User: Which surface of the Echinostomatoidea fatty acid-binding protein is this nanobody meant to cover?

Target: MTALIGEWEAVGHENLTAILAEIGTPEQVQRDVQGMRIRVTLDIQANEIFVRQSFDDKSFENTFVLGKEMQELTPDGRIVLATVTLESDIKLSHKQKHGFTETTIIRELVDDQMVTTFRIHDSTAKIYYKRIGDPQDTEKHFLHNVTDEDEEFEILSAEPE

Starting nanobody: QVQLVETGGGLVQAGGSLRLSCAASGSTSSILAMGWFRQAPGKEREFVATINMFFGRPYYADSVKGRFTISRDNGKNMVYLQMHSLKPEDTAIYYCAALEKYRSTGRITFDYWGQGTQVTVSS

Predicted complex (target, then binder):
Amino acid sequence: MTALIGEWEAVGHENLTAILAEIGTPEQVQRDVQGMRIRVTLDIQANEIFVRQSFDDKSFENTFVLGKEMQELTPDGRIVLATVTLESDIKLSHKQKHGFTETTIIRELVDDQMVTTFRIHDSTAKIYYKRIGDPQDTEKHFLHNVTDEDEEFEILSAEPE
Amino acid sequence: QVQLVETGGGLVQAGGSLRLSCAASGSTSSILAMGWFRQAPGKEREFVATINMFFGRPYYADSVKGRFTISRDNGKNMVYLQMHSLKPEDTAIYYCAALEKYRSTGRITFDYWGQGTQVTVSS
């Protein structure tokens, strides 16, 4: 359906440390990320989108109902209110609200690359991805496939920082 | 599998301080976050603090913000909860928890839990 479905590997980035600094990442981690293999898996079924973000051997998996504001625990540990929208077959918008701060993430197909643009305050960063395959191991992560017997705890925060 | 062991609990007077430690052992390379929860007698278990093991960002419950600090060792699966200005209402069993695989399906599940350590704050 959408041209963004796939497994993607980063081949370059611009100004990534600025975004990492804006979200409060320690300087050592900002440097370490420069050498990491970054991958993103995107898959869509019905009105749901699955997103896997990998940094070397660590991965973070989120499933969103498109257009619905939902809680998201970000890889960096923030609890945000996120809305993901599919703006076209080649463009995905992902907004995150935390207090009075908004982060905007745009993923779009430019030529044969997916370009992800991050904006927070006056800072902008980009990651450039090449497609490396089709999505794998995604079916069980869609909400219509999740069992409701898992033990869970909610971490709730809407306070301004 | 991952095993979590808490240490550092004890009895302290109101206004005092304690430092809890949690060590993770076993198959720890995929741990994404570690945190602390607590359960007072007759109450449900409640969130206290978490720290992201990759980016190091801490997050706190409102009831402990400004009084408790969560931290970790560099490059290790050890986390600490430094507690200051303790109050009798902080009395609880404190549990360490670890998150191995995060899913945002509207609910968050911690995968591993320690046995707990008692913190008692006398007035």

Expert: A stretch of beta strands, along with neighbouring loops and helices. All structures and binding effects here are computed predictions, not measurements. Numbering is sequential along each chain, not an antibody scheme. The starting nanobody has no reliable docked position, so its contacts are unknown.

User: Does Phe55Val/Arg57Asp/Arg107His, spanning the binder's CDR2 and CDR3 loops, gain or lose affinity?

Expert: It is predicted to lose affinity. It shrinks an aromatic side chain and removes two positive charges, but no single substitution can be blamed.

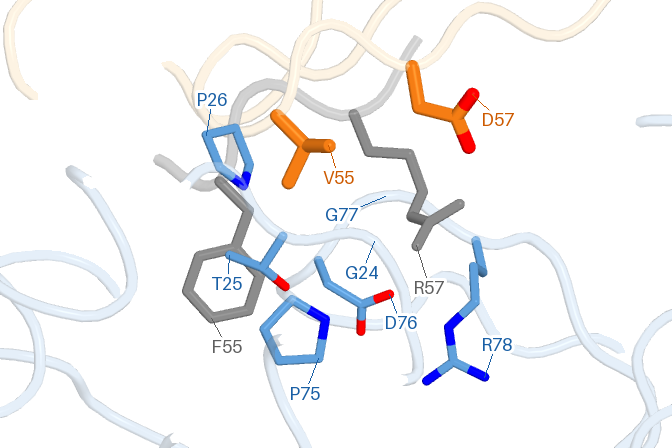
Binder Phe55Val and Arg57Asp are shown near target Pro26, Asp76 and Arg78, with old side chains gray, new ones orange and target residues blue. These views use one predicted model apiece and draw its polar contacts as dashes; only those that persist from model to model count as bonds in the text.

User: How would you describe the impact of Phe54Ala, in CDR2?

Expert: Negative, according to the prediction. Losing nearly all that hydrophobic bulk may matter, though no dependable pose supports the idea.

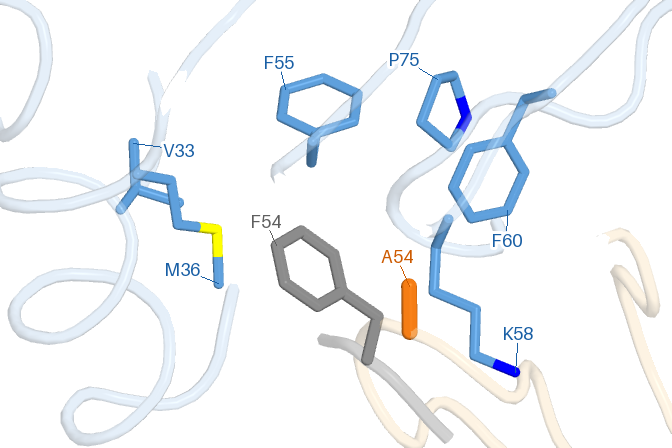
Binder Phe54Ala is shown with target Met36, Phe55 and Phe60.

User: Does Arg57Met/Thr109Asp, in CDR2 and CDR3, damage binding?

Expert: It doesn't; predicted binding holds steady despite the more negative charge. The pose stays unresolved.

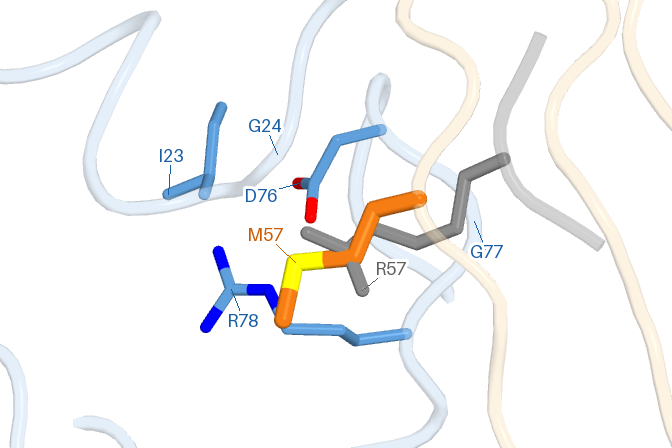
Binder Arg57Met is shown with target Asp76, Gly77 and Arg78.

User: Is the candidate with Ile108Val, in CDR3, worse than the start?

Expert: No, they're predicted to be comparable, which is plausible for the loss of a single carbon.

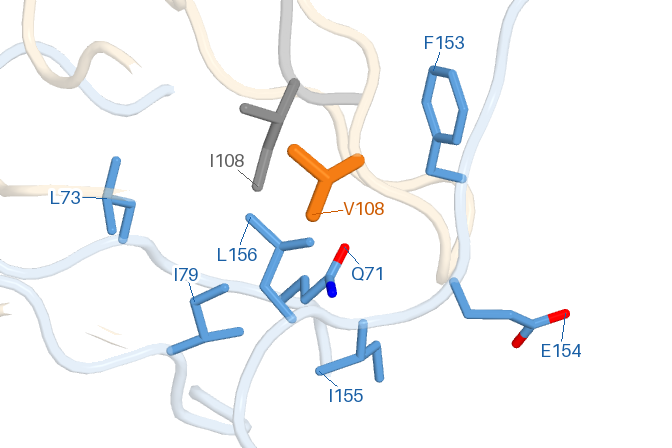
Binder Ile108Val is shown with target Gln71, Leu73 and Ile79.

User: Weaker or stronger with Leu32Ile/Phe55Trp/Arg103Phe, one in each CDR?

Expert: Neither, as modelled. The placement remains uncertain, and opposing effects could be cancelling out.

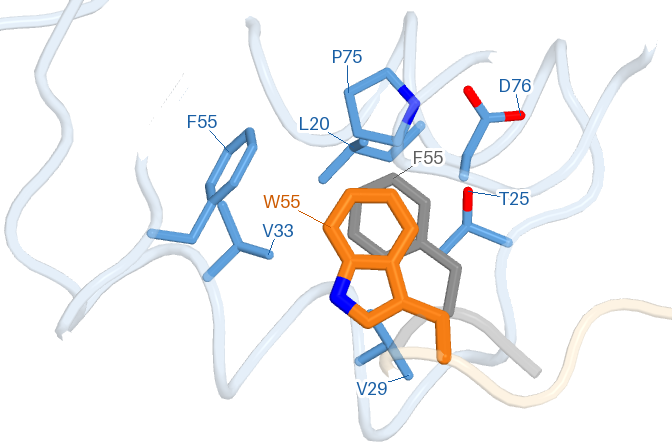
Binder Phe55Trp is shown with target Val29, Val33 and Phe55.

User: Does Phe54Ile gain or lose affinity?

Expert: Neither gain nor loss is predicted. Since alanine fares worse, this position may need some hydrophobic bulk without needing a ring.

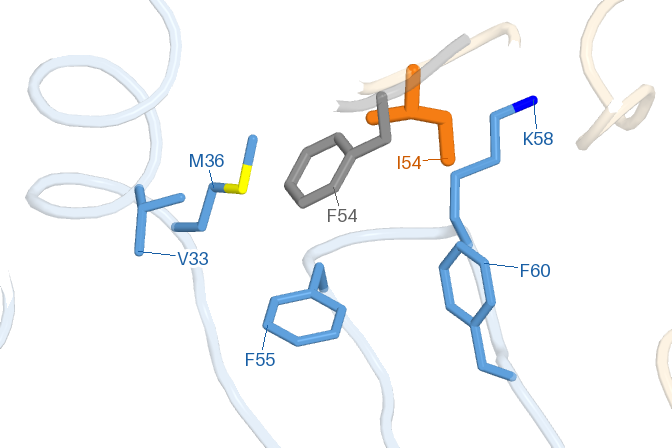
Binder Phe54Ile is shown with target Phe55, Lys58 and Phe60.

User: What is the impact of Arg103Glu, in CDR3?

Expert: It is expected to weaken binding. Phenylalanine is tolerated here within a combination, so gaining an acid may matter more than losing arginine. No trustworthy contacts explain it.

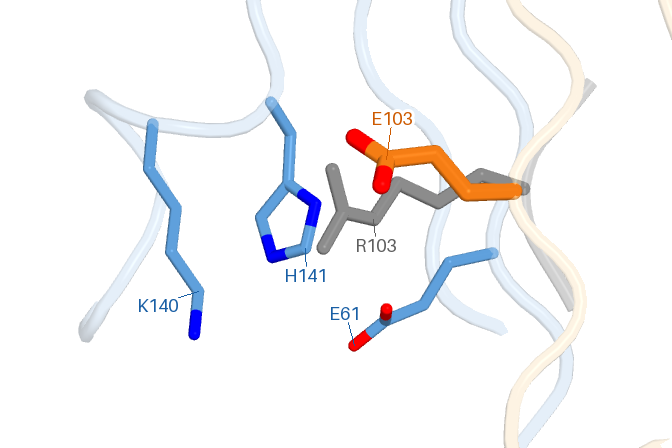
Binder Arg103Glu is shown with target Glu61, Lys140 and His141.

User: Does Asn52Leu, in CDR2, damage binding?

Expert: No, computed binding is stable. Swapping the amide for a hydrocarbon leaves the pose unsettled, and the start remains the best design so far.

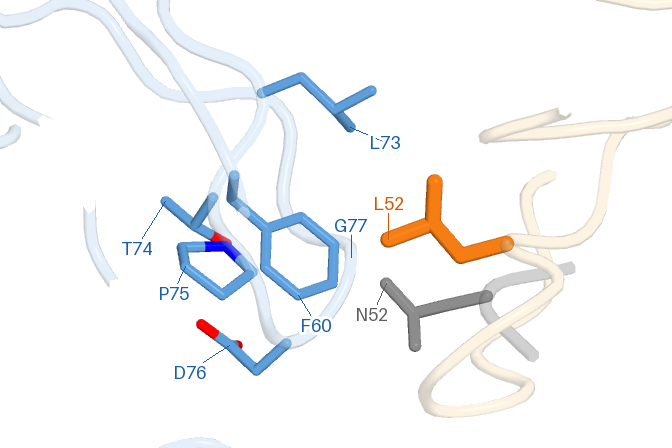
Binder Asn52Leu is shown with target Leu73, Pro75 and Gly77.

User: Is Tyr59Val/Tyr102Gln, replacing tyrosines in CDR2 and CDR3, worse at binding?

Expert: No, it's predicted to be better, and both substitutions carry forward. The binder now has a well-defined pose. Its Val59 rests against target Ile79, while its Gln102 contacts target Asn62 and Leu73, hydrogen bonding to the former and to the backbone of the latter. Smaller side chains may let the loops settle against the strands, but neither substitution is tested alone.

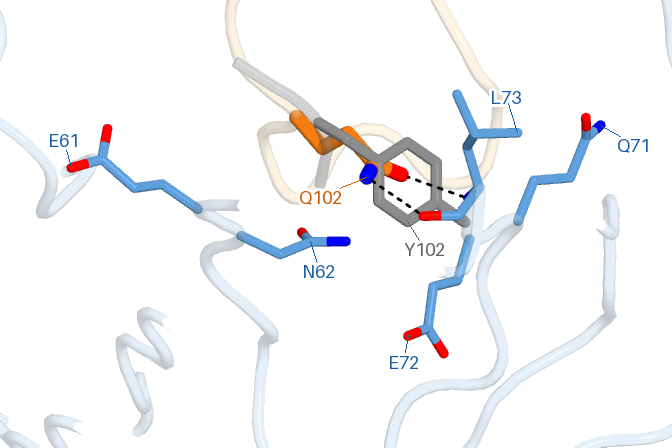
Binder Tyr102Gln is shown with target Asn62 and Leu73, the old binder overlaid on the new pose.

User: Building on that, weaker or stronger with Leu32His/Asp111Thr?

Expert: Binder Leu32, in CDR1, lies against target Phe60, and binder Asp111, in CDR3, has no consistent partner. The prediction is neither weaker nor stronger. The histidine keeps that contact and hydrogen bonds to the backbone of target Ser59, while the threonine grazes target Asp150. The new bond may only repay the cost of displacing water. Neither substitution is kept.

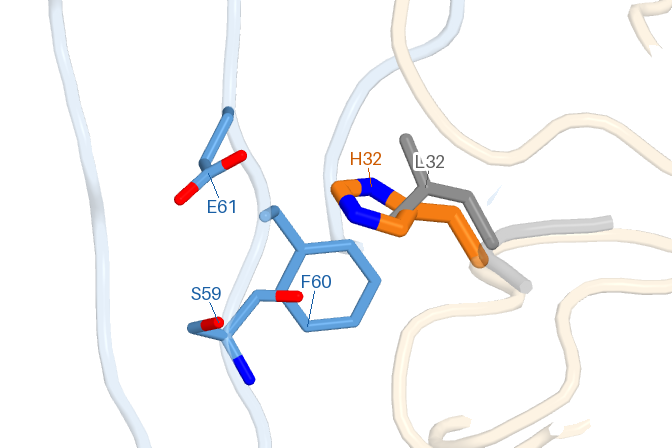
Binder Leu32His is shown with target Ser59, Phe60 and Glu61.

User: Does Ile31Gln/Phe54Glu/Arg57Tyr gain or lose affinity?

Expert: Binder Ile31, in CDR1, just brushes target Lys58, and binder Phe54 nestles among target Met36, Phe55, Lys58 and Phe60. Binder Arg57 forms a salt bridge with target Asp76, hydrogen bonds to the target backbone at Ile23 and Asp76, and lies against target Gly77 and the like-charged Arg78.

The candidate loses predicted affinity and no longer docks reliably. Putting glutamate into a largely hydrophobic patch is a plausible cause, though the other substitutions may contribute.

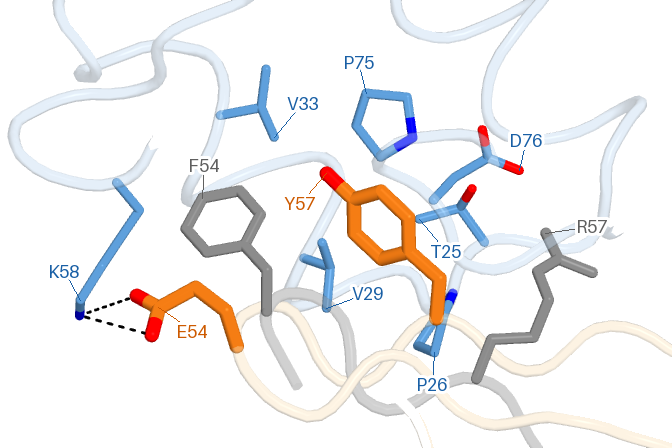
Binder Arg57Tyr and Phe54Glu are shown with target Pro26, Val33, Lys58 and Asp76.

User: How would you describe the impact of Gln102Tyr/Ser104Arg/Ile108Val, all in CDR3?

Expert: Binder Gln102 hydrogen bonds to target Asn62 and Leu73. Binder Ser104 pairs backbones with target Thr63 and touches target Met70, and binder Ile108 covers target Leu73 and Ile79.

The predicted impact is strongly negative, and the defined pose is lost. Restoring tyrosine or adding a long arginine may crowd the strands. Ile108Val alone looks neutral in the starting design, but could behave differently here.

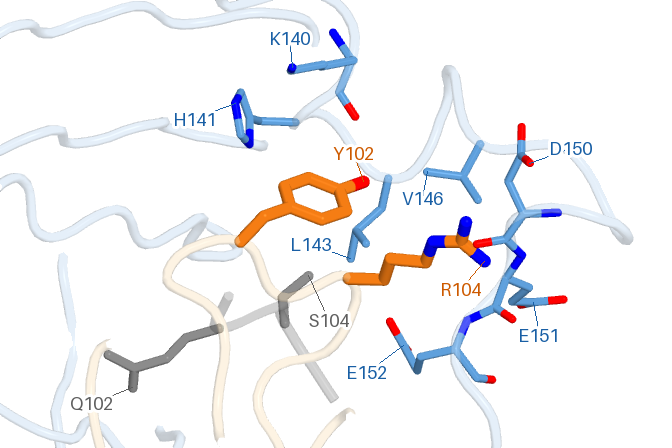
Binder Gln102Tyr and Ser104Arg are overlaid on the earlier design's pose, with target His141, Leu143 and Asp150.

User: Does Leu32Gln damage binding?

Expert: That replaces the leucine lying against target Phe60. It does no damage; predicted binding improves, and this becomes the best design so far. The glutamine keeps the same partner, so local contacts don't explain the gain. Elsewhere, binder Gly106 pairs backbones with target Gln71 and binder Ile108 reaches target Glu72, while binder Arg107 loses its salt bridge to target Glu154. A small shift in seating may be responsible.

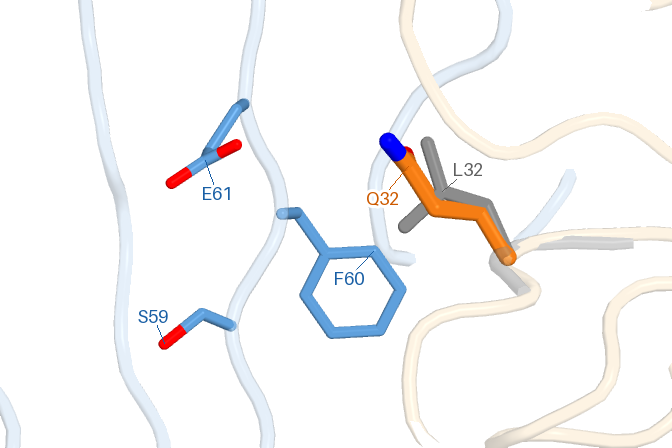
Binder Leu32Gln is shown with target Ser59, Phe60 and Glu61.

User: Is Phe54Val/Arg57Leu/Leu99Gln worse than the best design so far?

Expert: Going in, binder Phe54 still occupies its hydrophobic patch, binder Arg57 still pairs with target Asp76, and binder Leu99, in CDR3, skims target Leu73. No, the candidate is predicted to be far better, and all three substitutions are kept.

The valine retains target Phe55, Lys58 and Phe60 but gives up Met36. The leucine lies against target Pro26, Asp76 and Gly77, and the glutamine only grazes target Phe60 and Leu73. Binder Phe47, Thr50 and Asn52 gain packing against target Ile79, Leu73 and Pro75, respectively. Binder Asn52 and Phe55 lose contact with target Gly77 and Asp76, respectively, and binder Ser104 loses its bond to target Thr63.

Compact hydrophobic side chains may seat CDR2 well enough to outweigh the lost salt bridge, but the credit belongs to the combination.

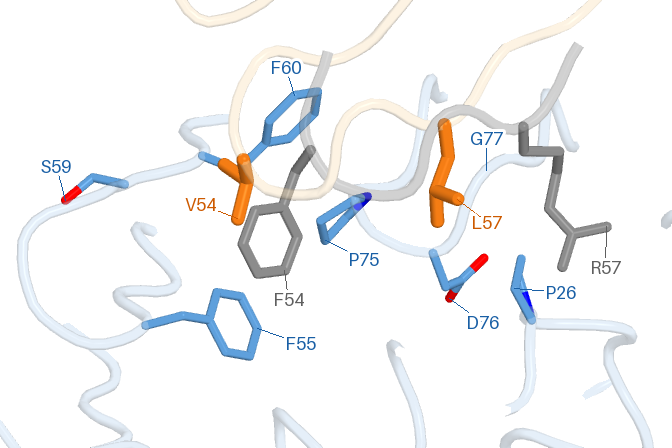
Binder Arg57Leu and Phe54Val are shown with target Pro26, Phe55, Phe60 and Asp76.

User: Weaker or stronger with Arg107Leu?

Expert: In the best design so far, this CDR3 arginine again forms a salt bridge with target Glu154. Modelled binding is neither weaker nor stronger. The leucine lies against target Gln71, Glu152, Phe153 and Glu154, perhaps trading charge pairing for comparable packing. It isn't kept.

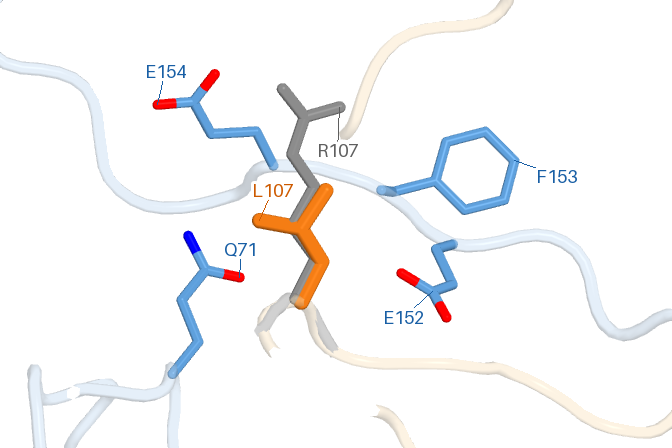
Binder Arg107Leu is shown with target Gln71, Phe153 and Glu154.

User: Which design is best overall?

Expert: The one with Leu32Gln/Phe54Val/Arg57Leu/Tyr59Val/Leu99Gln/Tyr102Gln, which has a confidently modelled interface and is predicted to bind far better than the start.

Its sequence: QVQLVETGGGLVQAGGSLRLSCAASGSTSSIQAMGWFRQAPGKEREFVATINMVFGLPVYADSVKGRFTISRDNGKNMVYLQMHSLKPEDTAIYYCAAQEKQRSTGRITFDYWGQGTQVTVSS

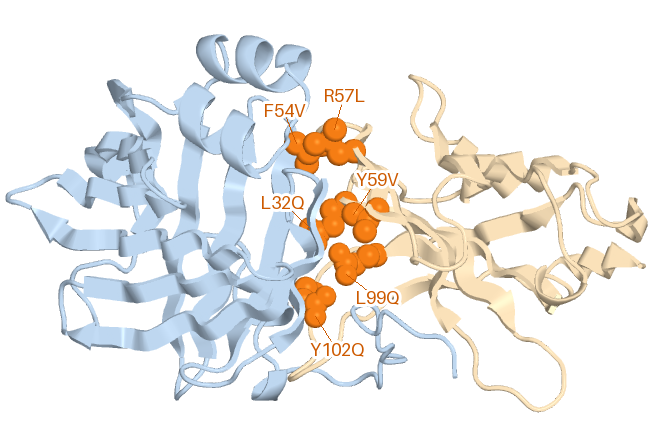
The final complex shows the target in pale blue and the binder in pale orange, with side chains that differ from the start as orange spheres.

User: What does this target want from a binder?

Expert: The predictions favor a hydrophobic CDR2. Binder Val54 meets target Phe55 and Phe60, binder Leu57 meets target Pro26, and binder Val59 meets target Ile79. Beside these compact side chains, the binder's aromatic Phe55 covers target Val29, Val33 and Met36.

They also favor glutamine at binder positions 32 and 102. In the final model, the first hydrogen bonds to the backbone of target Glu61, and the second lies against target Asn62 while pairing backbones with target Thr63. Binder Gly106 adds backbone pairing with target Gln71, and hydrophobic binder Ile108 covers target Leu73 and Ile79.

They disfavor alanine at binder position 54 and glutamate at 103. Less certainly, because these occur only in combinations, they argue against acids at 54 or 57 and bulky residues at 102 and 104 together.